# Designing a minibinder against a Listeria threonine transporter

The starting design was a 90-residue minibinder with four helices, set against a threonine transporter from Listeria (the sequence used may cover only one domain). Every structure and binding outcome here was computed, and none was measured.

Target sequence: MMNKYNLLNSPIELGLRIIILLETVENADFDVDDILLLDYYVLHINDFDSKLKSIHPAIPNRENEIFVRRKSIQDSLLFLESLNLIKTNYTANGITYARNSMNNNFSDYLESPYASKLKRNIEEIKGENTEILIRNLKVSLFDNPQLWIDKLNIIGDESKNERI

Starting binder sequence: DEEKEKEKLVSLLLELFKIVNDGSLTEETQEEIKKIENEIMEAIQKNPALLPVVAVFFFYLDDDDDPDPESFSKVIEKAKKKVKKELKKE

Here is the predicted structure of the unmutated complex.
Amino acid sequence: MMNKYNLLNSPIELGLRIIILLETVENADFDVDDILLLDYYVLHINDFDSKLKSIHPAIPNRENEIFVRRKSIQDSLLFLESLNLIKTNYTANGITYARNSMNNNFSDYLESPYASKLKRNIEEIKGENTEILIRNLKVSLFDNPQLWIDKLNIIGDESKNERI
Amino acid sequence: DEEKEKEKLVSLLLELFKIVNDGSLTEETQEEIKKIENEIMEAIQKNPALLPVVAVFFFYLDDDDDPDPESFSKVIEKAKKKVKKELKKE
């Protein structure tokens, strides 16, 4: 049990989930923080809608997965880019990632119950409502949204008073 | 030498499978896992057609609580054949 879920944090495993996410959500174009939150949502969807089934077990303090996965997701994105499975977009608001539209969907090759569960849950993400979903995830996951933002940005050096 | 690449990949996946099933989470096993993951990623970067094989393996580990070695080999063989037909034409 424990070892299976430790492998779920590998850059390979995360990368496989990310490409399925980017292929399944209509017109998906997400930054790293969007991907972190949406991956958590898909795996633990029962936390947000009691009619839907989560893929990963409901371990206490599971929202901490978001903070520990940031490096692995960045490594996963570099890996996917090296395979030409995704494209990196440079925008005024930062860097976003989308599936490489010149390729057939990778997820069409996957015949596994796990992949089917992922696609089922990812289909709950309506492309036109993604920004609202992400905002609601931040509120639902943290009593203090500023604390959540601080943990995600602490490496970004958001010091208030020492910027000269 | 594509066949040698496939044999190396299968060996890496089998080693990873053993570590996961043996269940000991030590600093040493975590380092072994990271080393194997890096080798798998390098193999895929050299031959991207291997990614679907790896995907079947990882999702197989996630689906089955107690997989046996013979069923694992069948899953990998199926994945290899499917990859050749759908990702790259022969």

Binder helix 1 rested against target Asn3 and Leu7, while helix 2 covered target Ile12, Phe79 and Leu83. Helix 3 ran across target Leu16 and Phe106 toward Tyr114, and the binder's C-terminal end reached target Tyr109 and Glu111. Each trial changed binder residues in the running best, which was initially this design.

## Trial 1: p.Leu16Gln/p.Glu37Arg/p.Asp63Asn

The p.Leu16Gln/p.Glu37Arg/p.Asp63Asn variant was predicted to bind far more weakly than the running best and was set aside. In helix 1, Gln16 only grazed target Leu7, which the leucine had rested against. In helix 3, Asn63 lost the aspartate's hydrogen bond to the target Tyr114 backbone. Arg37 in helix 2 gave up target Ile12 but gained a salt bridge to target Glu13 and hydrogen bonds to Ser10 and the Leu7 backbone. These gains apparently did not cover the losses, though no single change could be blamed.

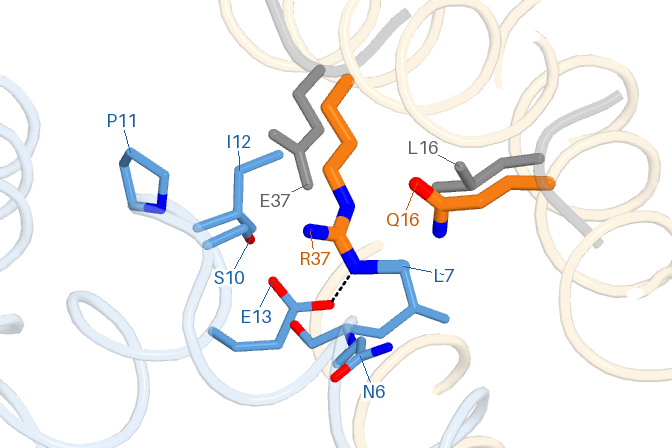
Close-up of p.Glu37Arg and p.Leu16Gln with target Leu7, Ser10, Ile12 and Glu13, with old side chains in gray, new ones in orange and target residues in blue. These views use one predicted model apiece and draw its polar contacts as dashes; a bond that most other predictions lack is treated as absent in the text.

## Trial 2: p.Gln45Arg

With p.Gln45Arg, computed binding came out about equal to the running best, so glutamine stayed. Both side chains at this helix 2 position lay against target Phe79 and hydrogen-bonded to target Ser82. Each has an aliphatic stem and a polar tip, which may explain why they were interchangeable.

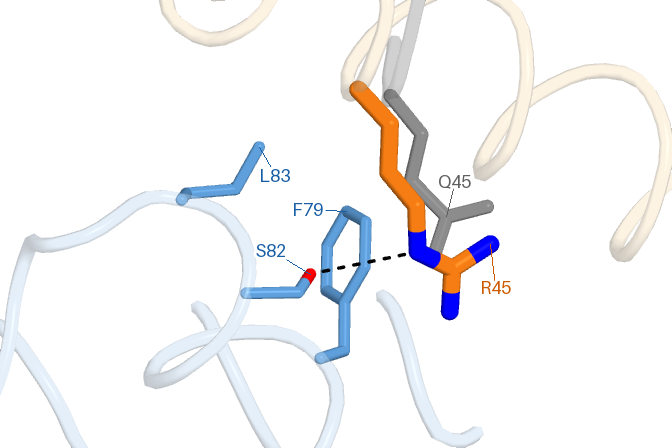
Close-up of p.Gln45Arg with target Phe79, Ser82 and Leu83.

## Trial 3: p.Leu61Tyr

Modeled here was p.Leu61Tyr, which appeared to leave binding unaffected and was not kept. Leu61 in helix 3 had only brushed target Lys4 and Leu7, and the tyrosine found no lasting partner on the target. There was probably little to lose.

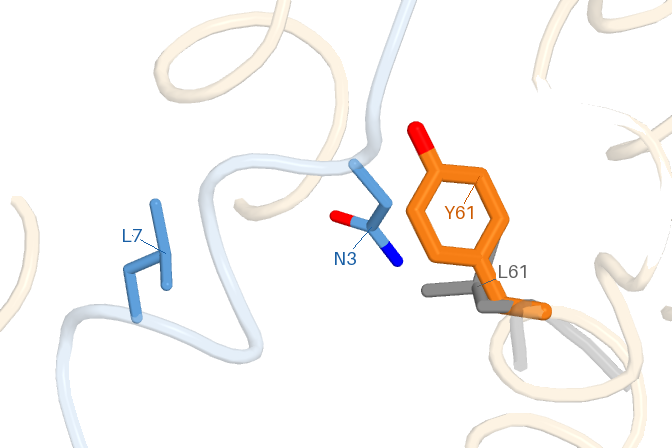
Close-up of p.Leu61Tyr with target Asn3 and Leu7.

## Trial 4: p.Phe59Gln

The p.Phe59Gln variant's predicted affinity sank below the running best, and the change was dropped. From helix 3, Phe59 had filled a largely hydrophobic site made of target Leu16, Ile20, Leu110, Ser112, Tyr114, Ala115 and Leu118. Glutamine reached only Ser112, and binder Leu51 also let go of target Leu16. A polar amide seemed a poor substitute for the large ring, despite new contacts elsewhere, including a salt bridge from binder Asp64 to target Lys117.

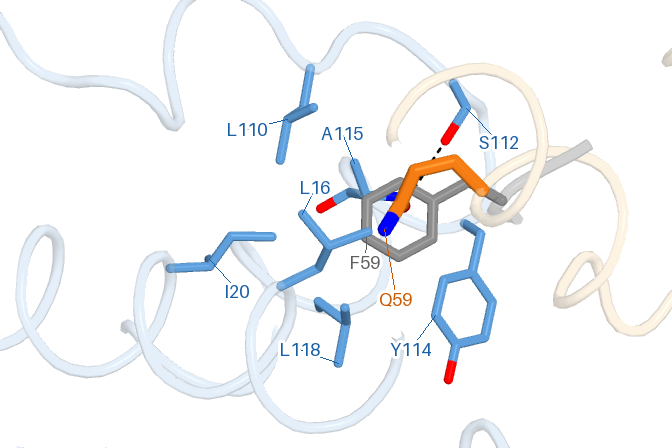
Close-up of p.Phe59Gln with target Leu16, Ile20, Leu110, Ser112 and Tyr114.

## Trial 5: p.Ile19Phe

The p.Ile19Phe variant was expected to bind on par with the running best, and isoleucine stayed. Neither residue at this helix 1 position kept in contact with the target, so the extra hydrophobic bulk presumably had nothing to engage.

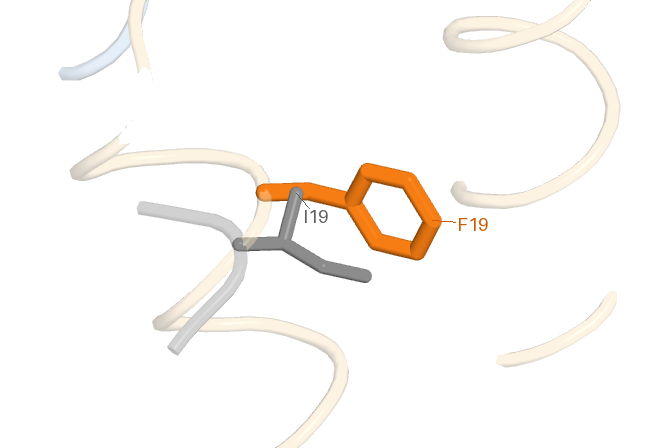
Close-up of p.Ile19Phe, with no target residue near enough to be drawn.

## Trial 6: p.Ile44Arg/p.Glu86Pro/p.Leu87Gly

With p.Ile44Arg/p.Glu86Pro/p.Leu87Gly, predicted binding came out far weaker than for the running best, and the set was discarded. Ile44 in helix 2 had nestled against target Phe79 and Leu83, while Glu86 and Leu87 in the C-terminal loop had leaned on target Tyr109. The variant could not be placed reliably on the target, so its contacts were unknown. A charge on the hydrophobic patch or a disrupted tail could each have contributed.

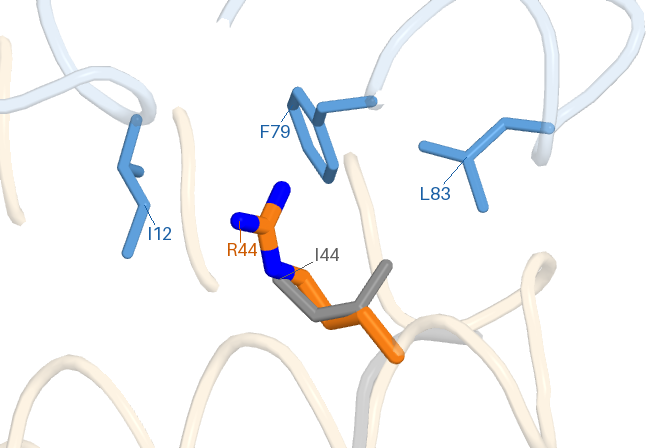
Close-up of p.Ile44Arg with target Ile12, Phe79 and Leu83.

## Trial 7: p.Leu25Pro/p.Glu37Asn/p.Phe59Ile

In the model, p.Leu25Pro/p.Glu37Asn/p.Phe59Ile appeared to impair binding, and none of it was carried forward. The binder shifted on the target. Pro25, in the loop after helix 1, met target Met2, while the shorter Asn37 loosened its hold on target Ser10 and Ile12. Of the phenylalanine's partners, Ile59 kept only target Tyr114. Taken with the glutamine result, this suggested that position 59 needed the ring's size as well as hydrophobicity, although the other changes may have shared the cost.

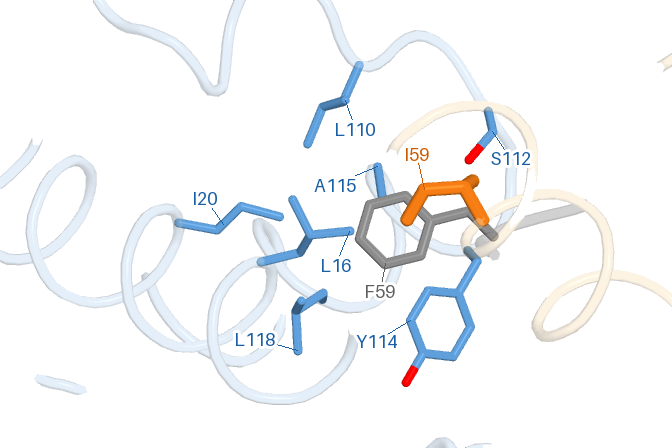
Close-up of p.Phe59Ile with target Leu16, Ile20, Leu110 and Tyr114.

## Trial 8: p.Phe58Met

The p.Phe58Met variant's computed affinity fell below the running best, so phenylalanine stayed. At this helix 3 position, methionine touched target Ile12 and Leu16 just as the ring had, so the contacts did not explain the drop. A flat, rigid ring may simply have covered those side chains better than a flexible chain.

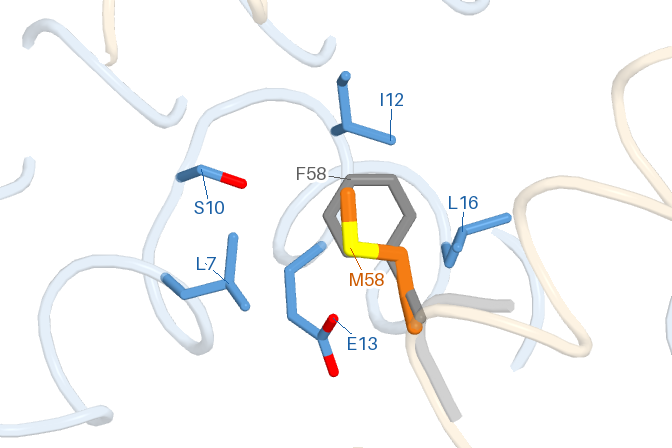
Close-up of p.Phe58Met with target Leu7, Ile12, Glu13 and Leu16.

## Trial 9: p.Asp65Gln

The p.Asp65Gln variant was predicted to match the running best in binding and was not adopted. Asp65, in the loop after helix 3, had formed a salt bridge with target Lys4. Glutamine made no stable target contact, while binder Val20 picked up target Leu8. The salt bridge seemed dispensable, as ion pairs on flexible loops often are.

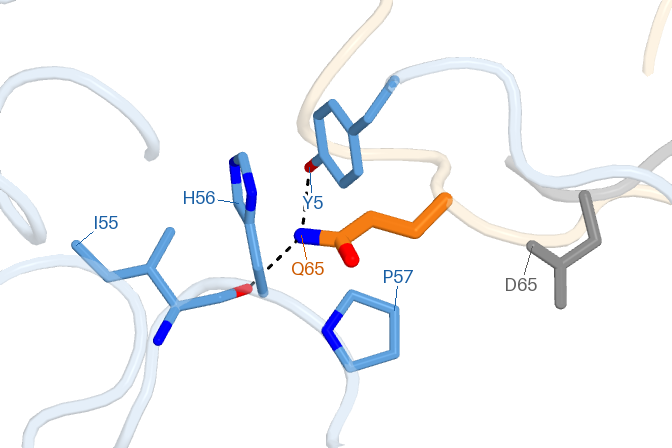
Close-up of p.Asp65Gln with target Tyr5, Ile55, His56 and Pro57, the old binder laid onto the new pose.

## Trial 10: p.Ile33Met/p.Asp62Arg/p.Phe72Met

With p.Ile33Met/p.Asp62Arg/p.Phe72Met, predicted binding came out stronger, and this variant became the running best. Asp62 in helix 3 had sat close to target Glu13, one negative charge beside another. Arg62 formed a salt bridge with that glutamate, kept target Tyr114 and reached target Tyr5 and His56, although it also came near the positive target Arg17.

Met33 in helix 2 lightly touched target Leu7 and Leu8, which the isoleucine had not, and binder Phe58 gained target Leu8. Position 72 in helix 4 stayed clear of the target. Turning repulsion into attraction was a plausible source of the gain, but the changes were not tested separately.

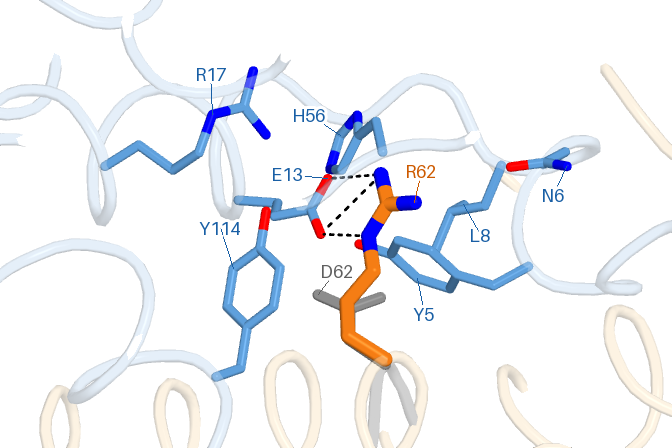
Close-up of p.Asp62Arg with target Tyr5, Glu13, Arg17, His56 and Tyr114.

## Trial 11: p.Asp64Asn

Modeled next was p.Asp64Asn, which appeared to enhance binding and gave a new running best. Asp64, in the loop after helix 3, had lacked a regular target partner, whereas Asn64 hydrogen-bonded through its backbone to target Lys4. The backbone of binder Ile19 also bonded to target Asn3, and binder Phe57 settled against target Leu7. A few contacts lapsed, including binder Glu86 with target Tyr109. Removing a charge from this acidic stretch may have helped the loop settle by the target's N-terminus.

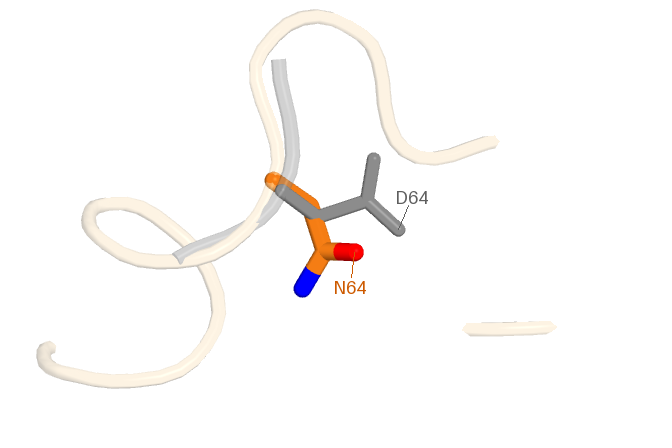
Close-up of p.Asp64Asn, with no target residue near enough to be drawn.

## Trial 12: p.Val20Tyr/p.Ala49Leu/p.Ala55Asp

The p.Val20Tyr/p.Ala49Leu/p.Ala55Asp variant's modeled affinity dropped below the running best, and it was rejected. Tyr20 in helix 1 kept the valine's contacts with target Lys4 and Leu7, and position 49 in helix 3 remained off the interface. Further along that helix, Ala55 had sat against target Leu16, and Asp55 put a carboxylate against both Leu16 and Leu110, probably an unfavorable setting for a charge. Backbone hydrogen bonds from binder Ile19 and Ser24 to target Asn3 also disappeared, as did binder Pro52's contact with target Phe106.

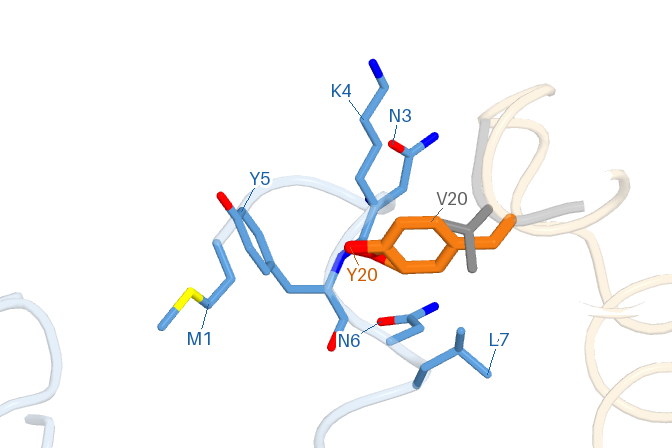
Close-up of p.Val20Tyr with target Asn3, Lys4 and Leu7.

## Trial 13: p.Val54Pro

The p.Val54Pro variant was expected to bind about as well as the running best and was not kept. Valine and proline alike only skimmed target Ile12 and Leu16. Proline often disturbs a helix, but here in helix 3 the gains and losses around it seemed to balance: binder Leu51 picked up target Leu83, for example, while binder Phe57 lost target Leu7.

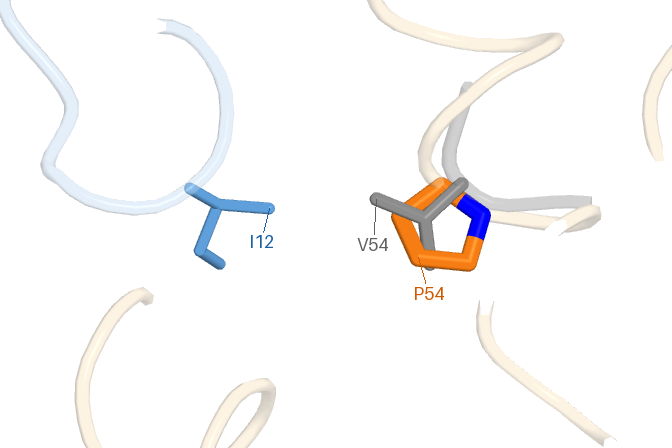
Close-up of p.Val54Pro with target Ile12.

## Trial 14: p.Glu5Leu/p.Pro52Ile/p.Ala55Asp

With p.Glu5Leu/p.Pro52Ile/p.Ala55Asp, computed binding came out weaker, and the running best stood. Position 5 in helix 1 was away from the target before and after. In helix 3, Ile52 touched target Tyr109 in place of the proline's Phe106, and Asp55 again pressed on target Leu16 and Leu110. Binder Gln45 also lost its packing with target Phe79 and Ser82. The aspartate was a recurring suspect, though the proline's removal could also have mattered.

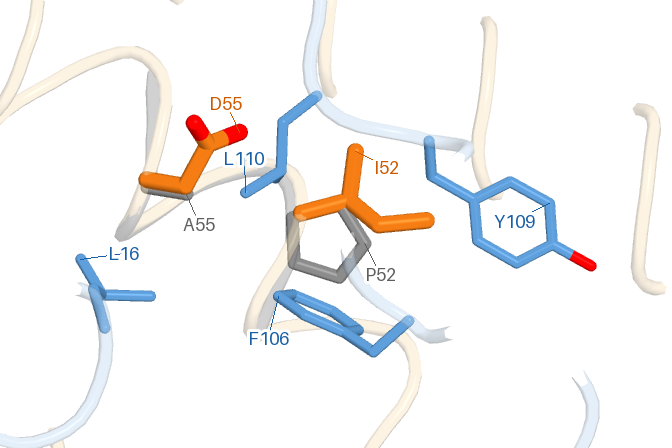
Close-up of p.Ala55Asp and p.Pro52Ile with target Leu16, Phe106, Tyr109 and Leu110.

## Trial 15: p.Val20Tyr/p.Gln45Arg/p.Ala49Leu

In the model, p.Val20Tyr/p.Gln45Arg/p.Ala49Leu appeared to leave binding unaffected, and it was not adopted. Tyr20 held target Lys4 and Leu7 as valine had, and Leu49 stayed off the interface. Arg45 lost target Phe79 but kept Leu83 and the hydrogen bond to Ser82. The Ile19 and Ser24 bonds to target Asn3 vanished again, this time at no apparent cost. Since Tyr20 and Leu49 were tolerated here, Asp55 became the likelier cause of the drop in trial 12.

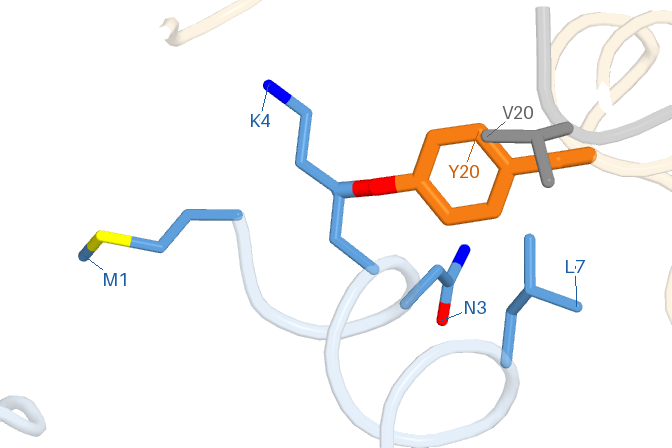
Close-up of p.Val20Tyr with target Met1, Asn3, Lys4 and Leu7.

## Trial 16: p.Leu25Asp

The p.Leu25Asp variant's predicted affinity stayed level with the running best, so leucine remained. This loop residue had made glancing contact with target Asn3 and Asn6, whereas the aspartate lay against target Met2. Binder Gln30 gained hydrogen bonds to both target asparagines, and the Gly23 backbone bonded to Asn3. Such bonds at the rim probably added little because water competes for them.

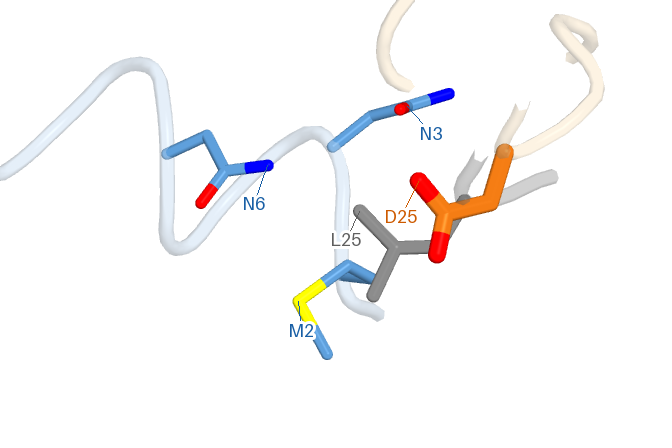
Close-up of p.Leu25Asp with target Met2, Asn3 and Asn6.

## Trial 17: p.Val20Tyr/p.Lys34Glu/p.Ala55Asp

The p.Val20Tyr/p.Lys34Glu/p.Ala55Asp variant was predicted to bind more weakly than the running best and was dropped. Tyr20 again kept target Lys4 and Leu7, and neither residue at position 34 in helix 2 engaged the target. Asp55 lay among target Leu16, Phe106 and Leu110, while binder Arg62 lost target His56 and binder Asn64 lost its bond to target Lys4. Each variant carrying Asp55 had now fared worse, which pointed to the cost of burying a charge, though that change was never tried alone.

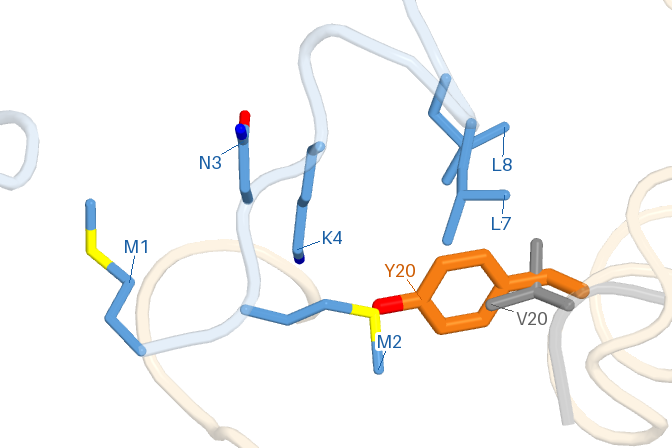
Close-up of p.Val20Tyr with target Asn3, Lys4, Leu7 and Leu8.

## Trial 18: p.Phe57Ala

With p.Phe57Ala, modeled binding came out weaker than for the running best, so the ring was retained. Phe57 in helix 3 had rested on target Leu7, which alanine could not reach. Binder Leu16 also lost Leu7, and the Ile19 and Ser24 bonds to target Asn3 broke. The ring may have braced helix 1 against the target, and new polar contacts from binder Glu37 and Asp65 apparently did not compensate.

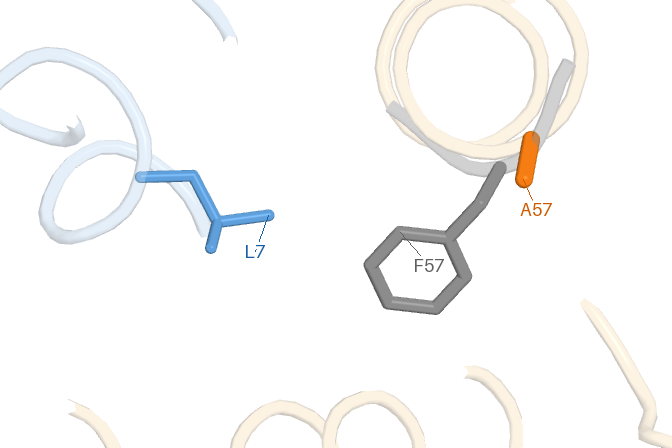
Close-up of p.Phe57Ala with target Leu7.

## The resulting design

The best design overall came from trial 11 and carried p.Ile33Met/p.Asp62Arg/p.Asp64Asn/p.Phe72Met. It was predicted to bind far better than the starting design, with a confidently modeled interface.

Final binder sequence: DEEKEKEKLVSLLLELFKIVNDGSLTEETQEEMKKIENEIMEAIQKNPALLPVVAVFFFYLRDNDDPDPESMSKVIEKAKKKVKKELKKE

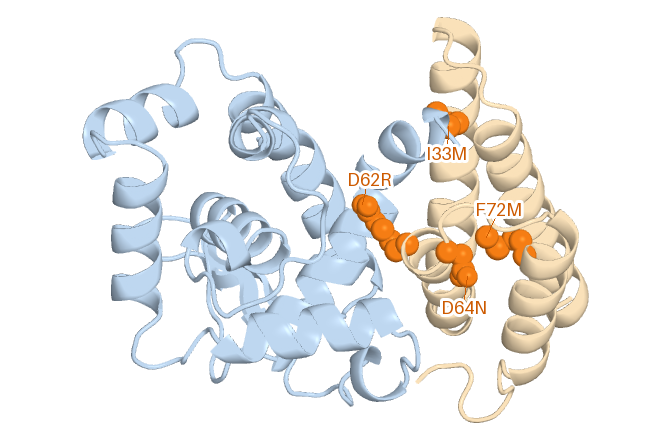
The whole final complex, with the target in pale blue, the binder in pale orange and the side chains that differ from the start as orange spheres.

## What this target wants from a binder

The predictions favored a hydrophobic face on binder helix 3 with aromatic rings in place: Phe57 on target Leu7, Phe58 over target Ile12 and Leu16, and Phe59 in the site lined by target Leu16, Ile20, Leu110 and Tyr114. Beside them, position 55 seemed to suit a small, uncharged residue. Binder Leu16 on target Leu7 and binder Ile44 on target Phe79 and Leu83 looked worth keeping nonpolar, though both were changed only in combinations.

Around this core, the predictions favored neutral asparagine at position 64 and, with less direct evidence, arginine at position 62 facing target Glu13 and aspartate at position 63 bonding to the target Tyr114 backbone. Positions 19, 25, 45, 54, 61 and 65 each accepted a substitution with no clear effect. The models argued against shrinking the aromatic anchors, placing charges on the hydrophobic patches, and trading core packing for extra polar contacts at the rim.